# Fitting a nanobody to a MADS-box protein

A protein surface made of strands, helices and loops poses a mixed chemical problem. Its greasy side chains gain from being covered, but any polar group buried with them gives up water and needs a new partner. Here that surface belongs to a MADS-box domain-containing protein from Euphyllophyta, and the binder is a nanobody.

Target sequence: MRGHSGTYASGTMVRRKIKIKRIENATTRQVTFSKRRGGLIKKAHDLSVLCDADVAVIIFSSKGKLFHFANPRI

Starting nanobody: QVQLVESGGGLVQAGDSLTLSCAASGRTSSVDVYGWFRQHPGKEREFVASIIVSNGNTYYADSVKGRFTISRDDVKNMVYLQMNSLKPEDTAVYYCAAYILRRGTSFGDSYSYWGQGTQVTVSS

Both the complex structures and the effects on binding are computed, not measured. Residues are numbered sequentially along each chain, without an antibody numbering scheme. Each candidate alters the best design so far and is compared with it. The starting nanobody has no reliably predicted placement on the target.

## Aspartate 109 to glutamate

What does a longer acidic side chain do in the binder's CDR3 loop? Predicted affinity is higher, and the swap is kept. The nanobody now docks convincingly, with Glu109 against target Lys65 and Phe67. Extra reach may help, though there is no dependable earlier structure for comparison.

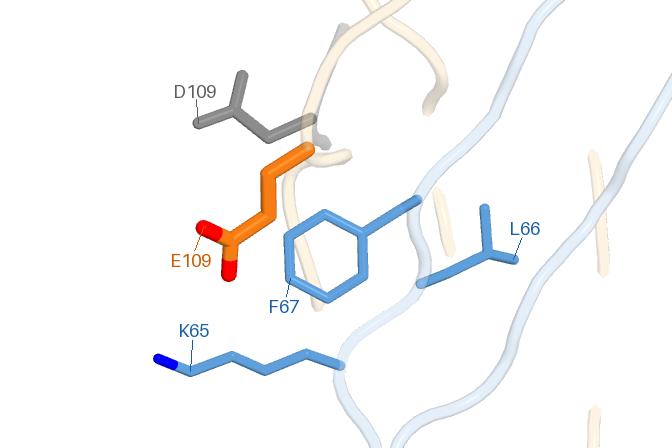
Aspartate 109 to glutamate near target Lys65, Leu66 and Phe67, with the old side chain gray, the new one orange and target residues blue. The close-ups each come from a single predicted structure, whose polar contacts are dashed; the description keeps to bonds found in a majority of the models.

## Tyrosine 99 to phenylalanine

How much does one CDR3 hydroxyl matter? Removing it brings a large predicted loss. Tyr99 rests on target Phe60 and Leu66 and hydrogen-bonds to the backbone of Gly64. Phenylalanine cannot make that bond, which may be why the placement becomes uncertain.

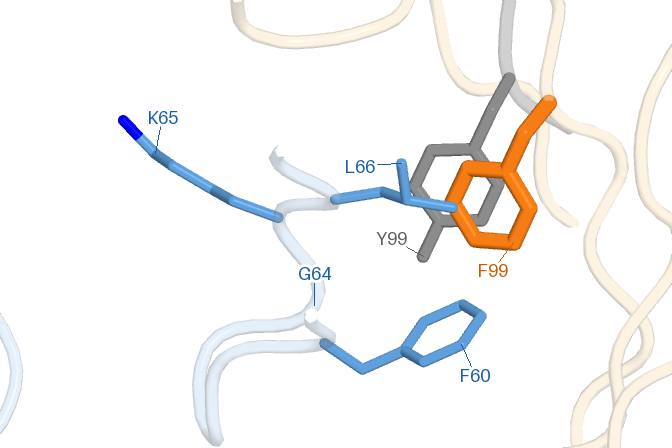
Tyrosine 99 to phenylalanine beside target Phe60, Gly64 and Leu66.

## Arginine 103 to phenylalanine

What if a CDR3 charge becomes a ring? Predicted binding is about the same, so arginine stays. Arg103 only grazes target Ile74, whereas phenylalanine lies against His68 and Arg73. Added contact does not automatically bring a gain.

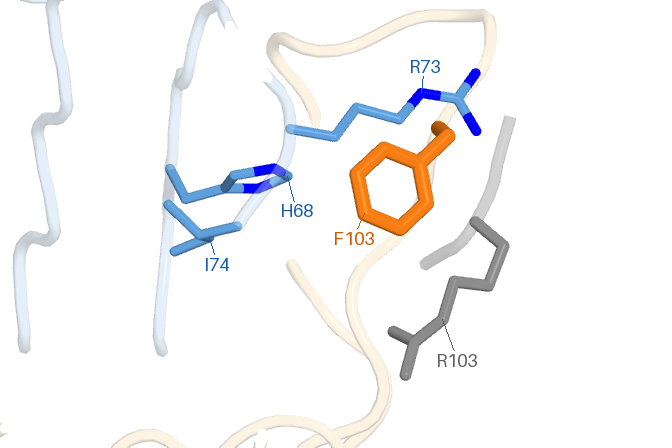
Arginine 103 to phenylalanine near target His68, Arg73 and Ile74.

## Phenylalanine 107 to alanine and serine 110 to alanine

How do two alanines fare in CDR3? The calculation favors the pair, and both carry forward. Ala107 still touches target Phe69 but gives up the ring's contact with Ile41. Ala110 loses serine's side-chain hydrogen bond to target Leu66, while keeping the packing and the bond between backbones. These losses do not explain the gain, and neither swap can be credited alone.

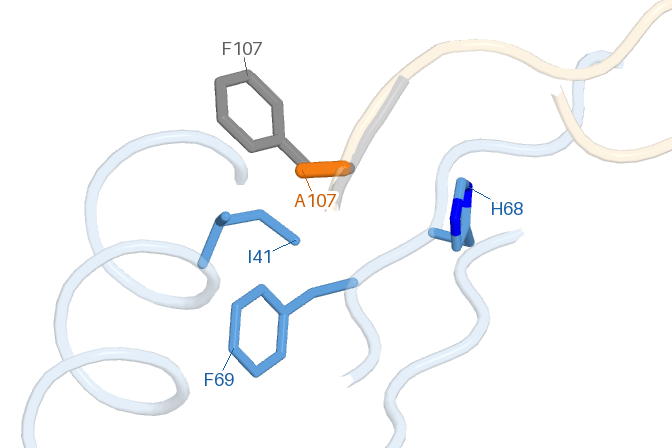
Phenylalanine 107 to alanine near target Ile41, His68 and Phe69.

## Arginine 103 to valine

Does a small, branched side chain suit this CDR3 position? Predicted affinity is lower. Arginine's faint touch on target Ile74 gives way to no lasting contact. Since phenylalanine is tolerated, size may matter more than charge here.

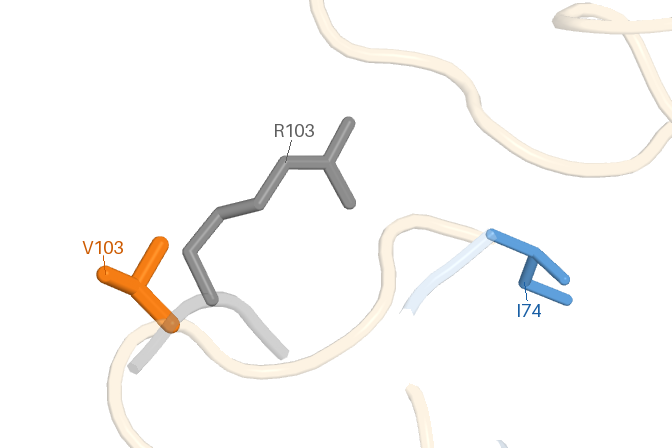
Arginine 103 to valine near target Ile74.

## Leucine 101 to phenylalanine and serine 106 to leucine

What comes of enlarging two CDR3 side chains? The result is a predicted gain, and both swaps stay. Phe101 keeps leucine's contacts with target His68 and Ile74 and adds Ile58 and Leu66. Leu106 retains serine's packing on target Phe69 and backbone bond to Ala70, while reaching Asn71 and Arg73.

Binder Arg102 also gains a backbone hydrogen bond to target His68, as binder Gly108 loses one. Broader nonpolar coverage plausibly helps, though this candidate cannot separate the two swaps.

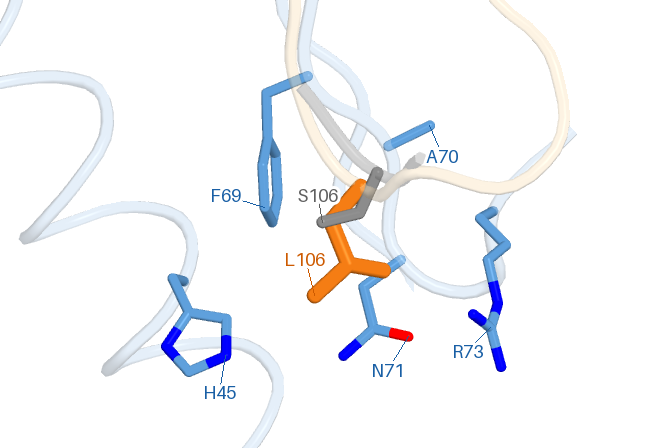
Serine 106 to leucine beside target Phe69, Ala70, Asn71 and Arg73.

## Isoleucine 100 to valine and glycine 108 to aspartate

What happens when CDR3 loses a methyl group and gains an acid? Predicted binding is weaker. Neither residue at 100 holds a target contact, and Asp108 preserves glycine's backbone pairing with target His68. However, binder Phe101 leaves target Ile58, Arg102 loses its bond to His68, and Leu106 leaves Asn71. The loop seems to shift, and either swap could be responsible.

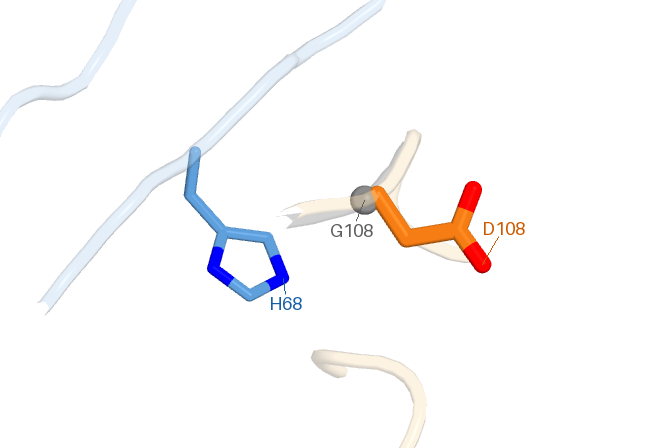
Glycine 108 to aspartate beside target His68.

## Phenylalanine 101 to tryptophan

How does a larger ring fare at this CDR3 position? It is strongly disfavored by the calculation. Phenylalanine sits among target Ile58, Leu66, His68 and Ile74, but with tryptophan no trustworthy complex emerges. The double ring is probably too bulky for that space.

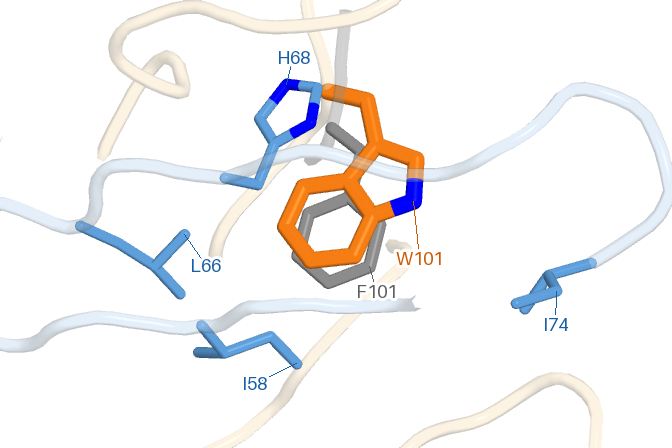
Phenylalanine 101 to tryptophan among target Ile58, Leu66, His68 and Ile74.

## Leucine 106 to proline

What does stiffening CDR3 here do? Predicted affinity drops. Proline keeps the contact with target Phe69 and the backbone bond to Ala70, but loses Asn71 and Arg73. Its ring folds back onto the backbone and apparently lacks leucine's reach.

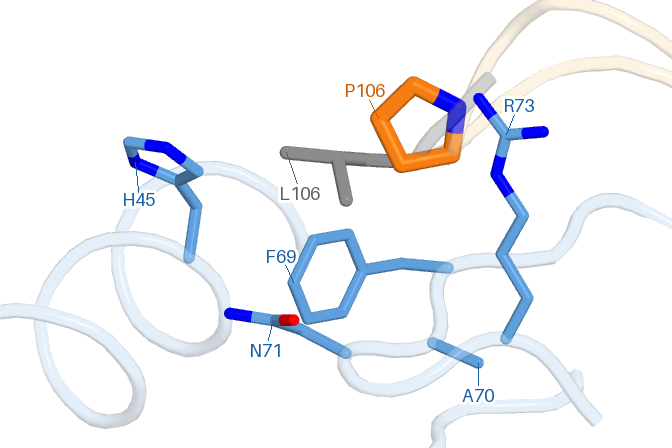
Leucine 106 to proline near target Phe69, Ala70, Asn71 and Arg73.

## Tyrosine 111 to serine

What if a CDR3 ring shrinks to a small polar group? Predicted binding is stronger, and serine is adopted. Neither residue makes steady contact with the target, and binder Glu109 loses its packing on target Lys65. The contacts do not account for the gain, which may come from the loop's own shape.

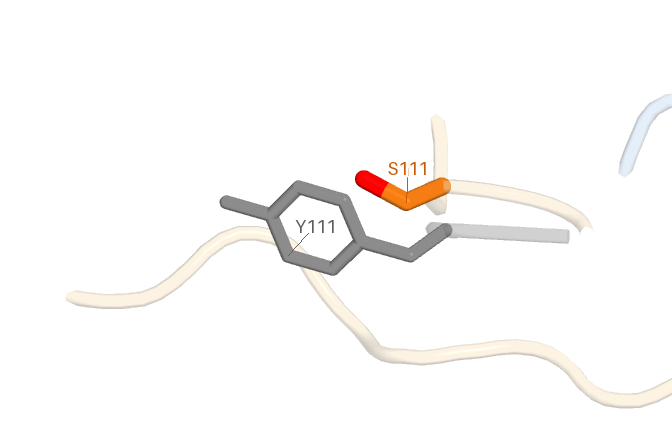
Tyrosine 111 to serine, with no target residue close enough to draw.

## Leucine 106 to isoleucine

Does the position of a branch matter in CDR3? Moving it gives a predicted loss. In the best design so far, Leu106 touches target Phe69 and Asn71. Isoleucine keeps Phe69 and the backbone bond to Ala70, but trades Asn71 for Arg73. Proline also misses Asn71, suggesting that this contact is useful.

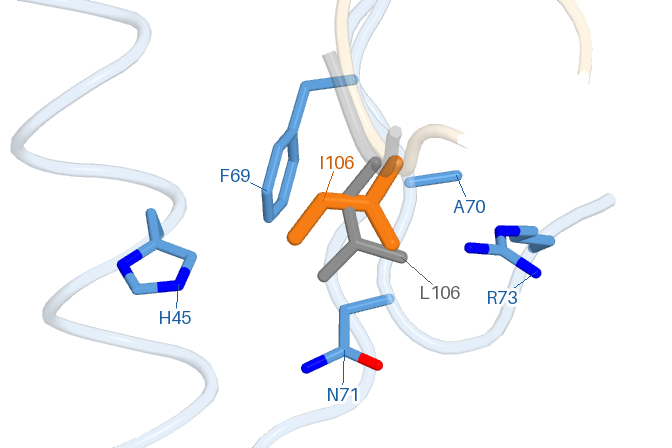
Leucine 106 to isoleucine near target Phe69, Ala70, Asn71 and Arg73.

## Glycine 108 to proline

What if a flexible CDR3 residue turns rigid? The calculation disfavors the swap. Glycine's backbone hydrogen-bonds with target His68, whereas proline, which has no amide hydrogen, merely brushes Leu66 and Phe67. Binder Arg102 and Leu106 lose their backbone bonds too, and Phe101 leaves target Ile58. New packing by binder Ile52 on target Ile58, and by Leu106 on the helix residues Ile41 and His45, apparently cannot compensate.

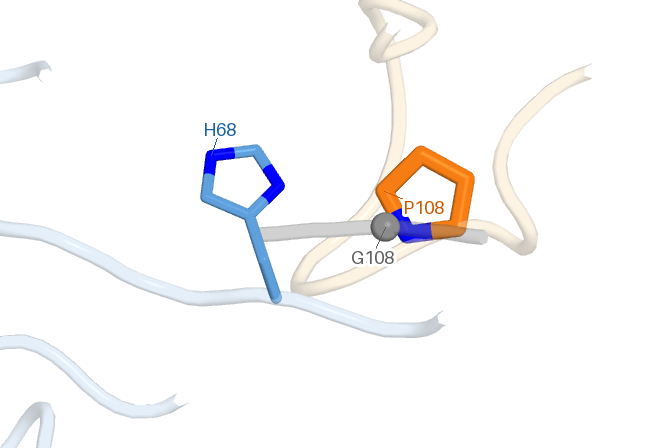
Glycine 108 to proline beside target His68.

## Serine 50 to glycine

What does removing a CDR2 side chain do? Predicted affinity is lower. Serine packs against target Phe60, which glycine hardly reaches, and binder Arg102 loses its bond to target His68. Binder Val33, Leu106 and Glu109 pick up contacts with target Phe60, Ala70 and Lys65, respectively, but these seem not to replace the lost support.

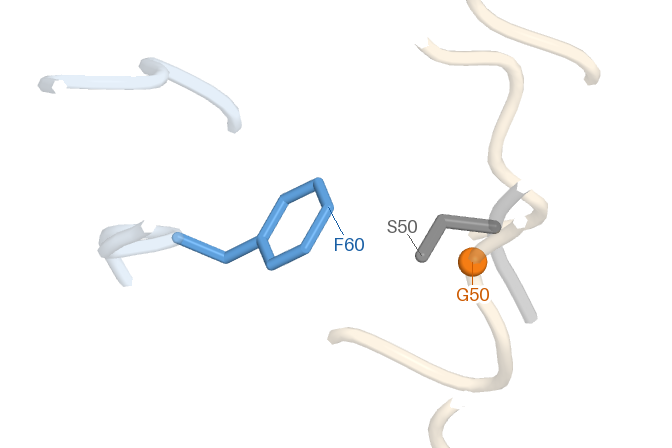
Serine 50 to glycine beside target Phe60.

## Alanine 110 to leucine

How does more hydrophobic bulk fare here in CDR3? Predicted binding is far weaker. Alanine lies against target Leu66 and pairs with its backbone, while leucine leaves the docking unresolved. Serine also fits here, so crowding is a likely cause.

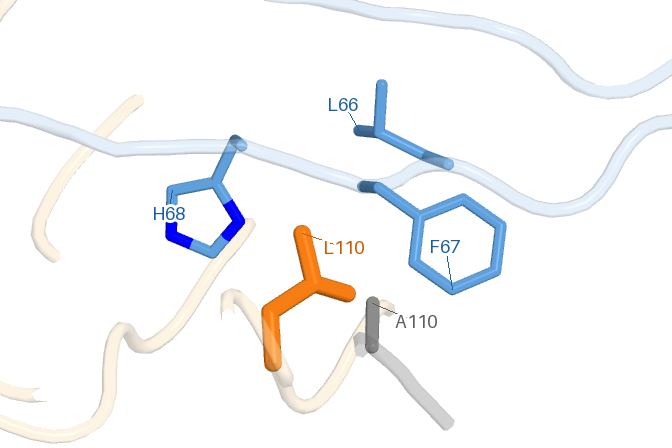
Alanine 110 to leucine near target Leu66, Phe67 and His68.

## Phenylalanine 101 to leucine and leucine 106 to proline

How do these CDR3 swaps behave together? The combination is a predicted loss. Leu101 gives up target Ile58 and Leu66, and Pro106 gives up Asn71. A backbone hydrogen bond to target His68 appears at Pro106 and vanishes at binder Arg102. Even a new salt bridge from binder Glu44 to target Arg29 does not appear to offset the thinner packing.

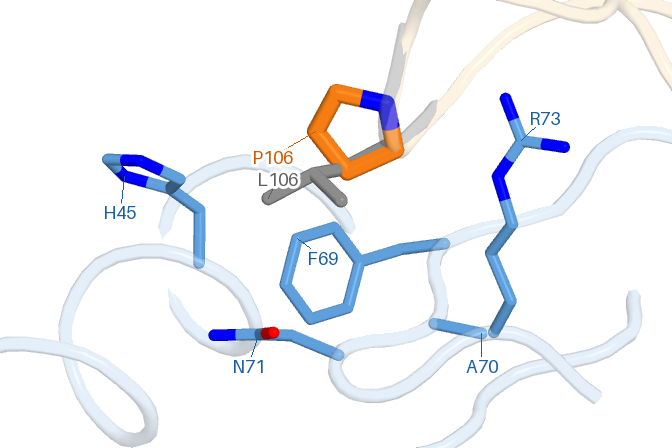
Leucine 106 to proline near target Phe69, Ala70 and Asn71.

## Phenylalanine 101 to leucine

What does this CDR3 swap do alone? Predicted affinity falls. Leucine holds target His68 and Ile74 but misses Ile58 and Leu66, and binder Arg102 again loses its bond to His68. This isolates a benefit of phenylalanine, which seems to fill a space that leucine underfills and tryptophan overfills.

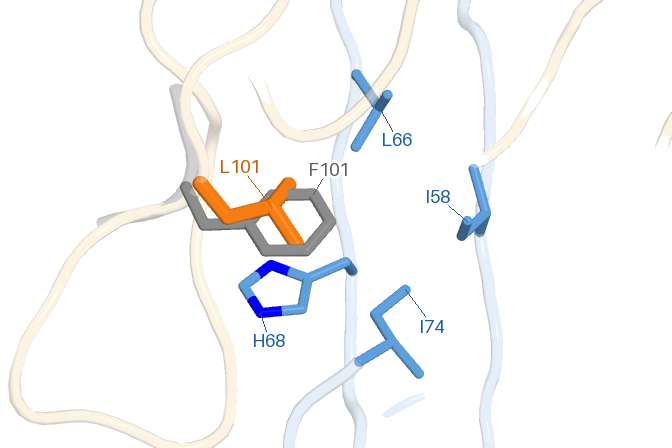
Phenylalanine 101 to leucine among target Ile58, Leu66, His68 and Ile74.

## Tyrosine 99 to valine

Can a compact hydrophobe stand in for this CDR3 ring? The calculation heavily disfavors it. Tyrosine packs on target Phe60 and Leu66 and bonds to Gly64, whereas valine yields no credible placement. Valine and phenylalanine both lack the hydroxyl, pointing to that bond as an anchor.

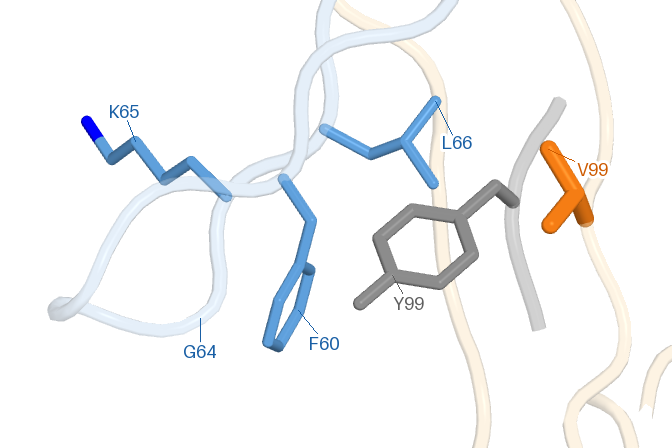
Tyrosine 99 to valine beside target Phe60, Gly64 and Leu66.

## What this target wants from a binder

The best design overall is the candidate that introduces Ser111, and it also carries Phe101, Leu106, Ala107, Glu109 and Ala110. Its predicted binding is far stronger than the start's, and its interface is modelled with confidence.

Final nanobody: QVQLVESGGGLVQAGDSLTLSCAASGRTSSVDVYGWFRQHPGKEREFVASIIVSNGNTYYADSVKGRFTISRDDVKNMVYLQMNSLKPEDTAVYYCAAYIFRRGTLAGEASSYWGQGTQVTVSS

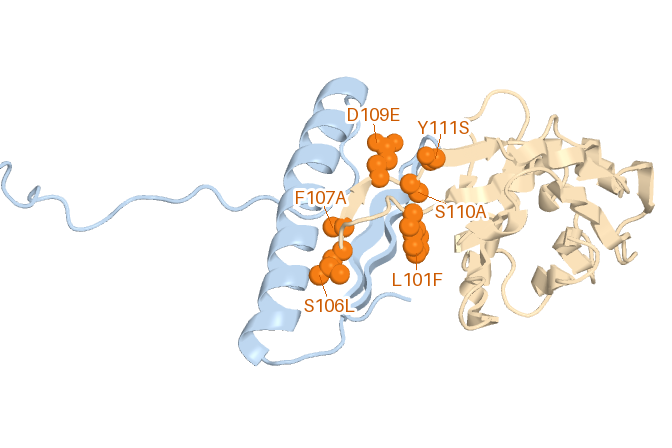
The final complex, with the target pale blue, the binder pale orange and side chains that differ from the start as orange spheres.

The predictions favor a CDR3 that pairs with the target's strand backbone, through binder Ala110 to Leu66, Gly108 to His68 and Leu106 to Ala70. Around that pairing they favor closely fitted side chains: tyrosine at 99 to bond to target Gly64, phenylalanine at 101 to cover Ile58 and Leu66, and leucine at 106 to span Phe69 and Asn71.

Glutamate at 109, beside target Phe67, and small residues at 107, 110 and 111 complete the preferred loop. Outside it, binder Phe37, Phe47 and Ser50 cover target Phe60, while Val33 meets Leu66 and Trp114 meets Gly64.

The calculations argue most strongly against losing the hydroxyl at 99 or adding bulk at 101 or 110. They also disfavor leucine at 101, proline at 106 or 108, isoleucine at 106, valine at 103 and glycine at 50.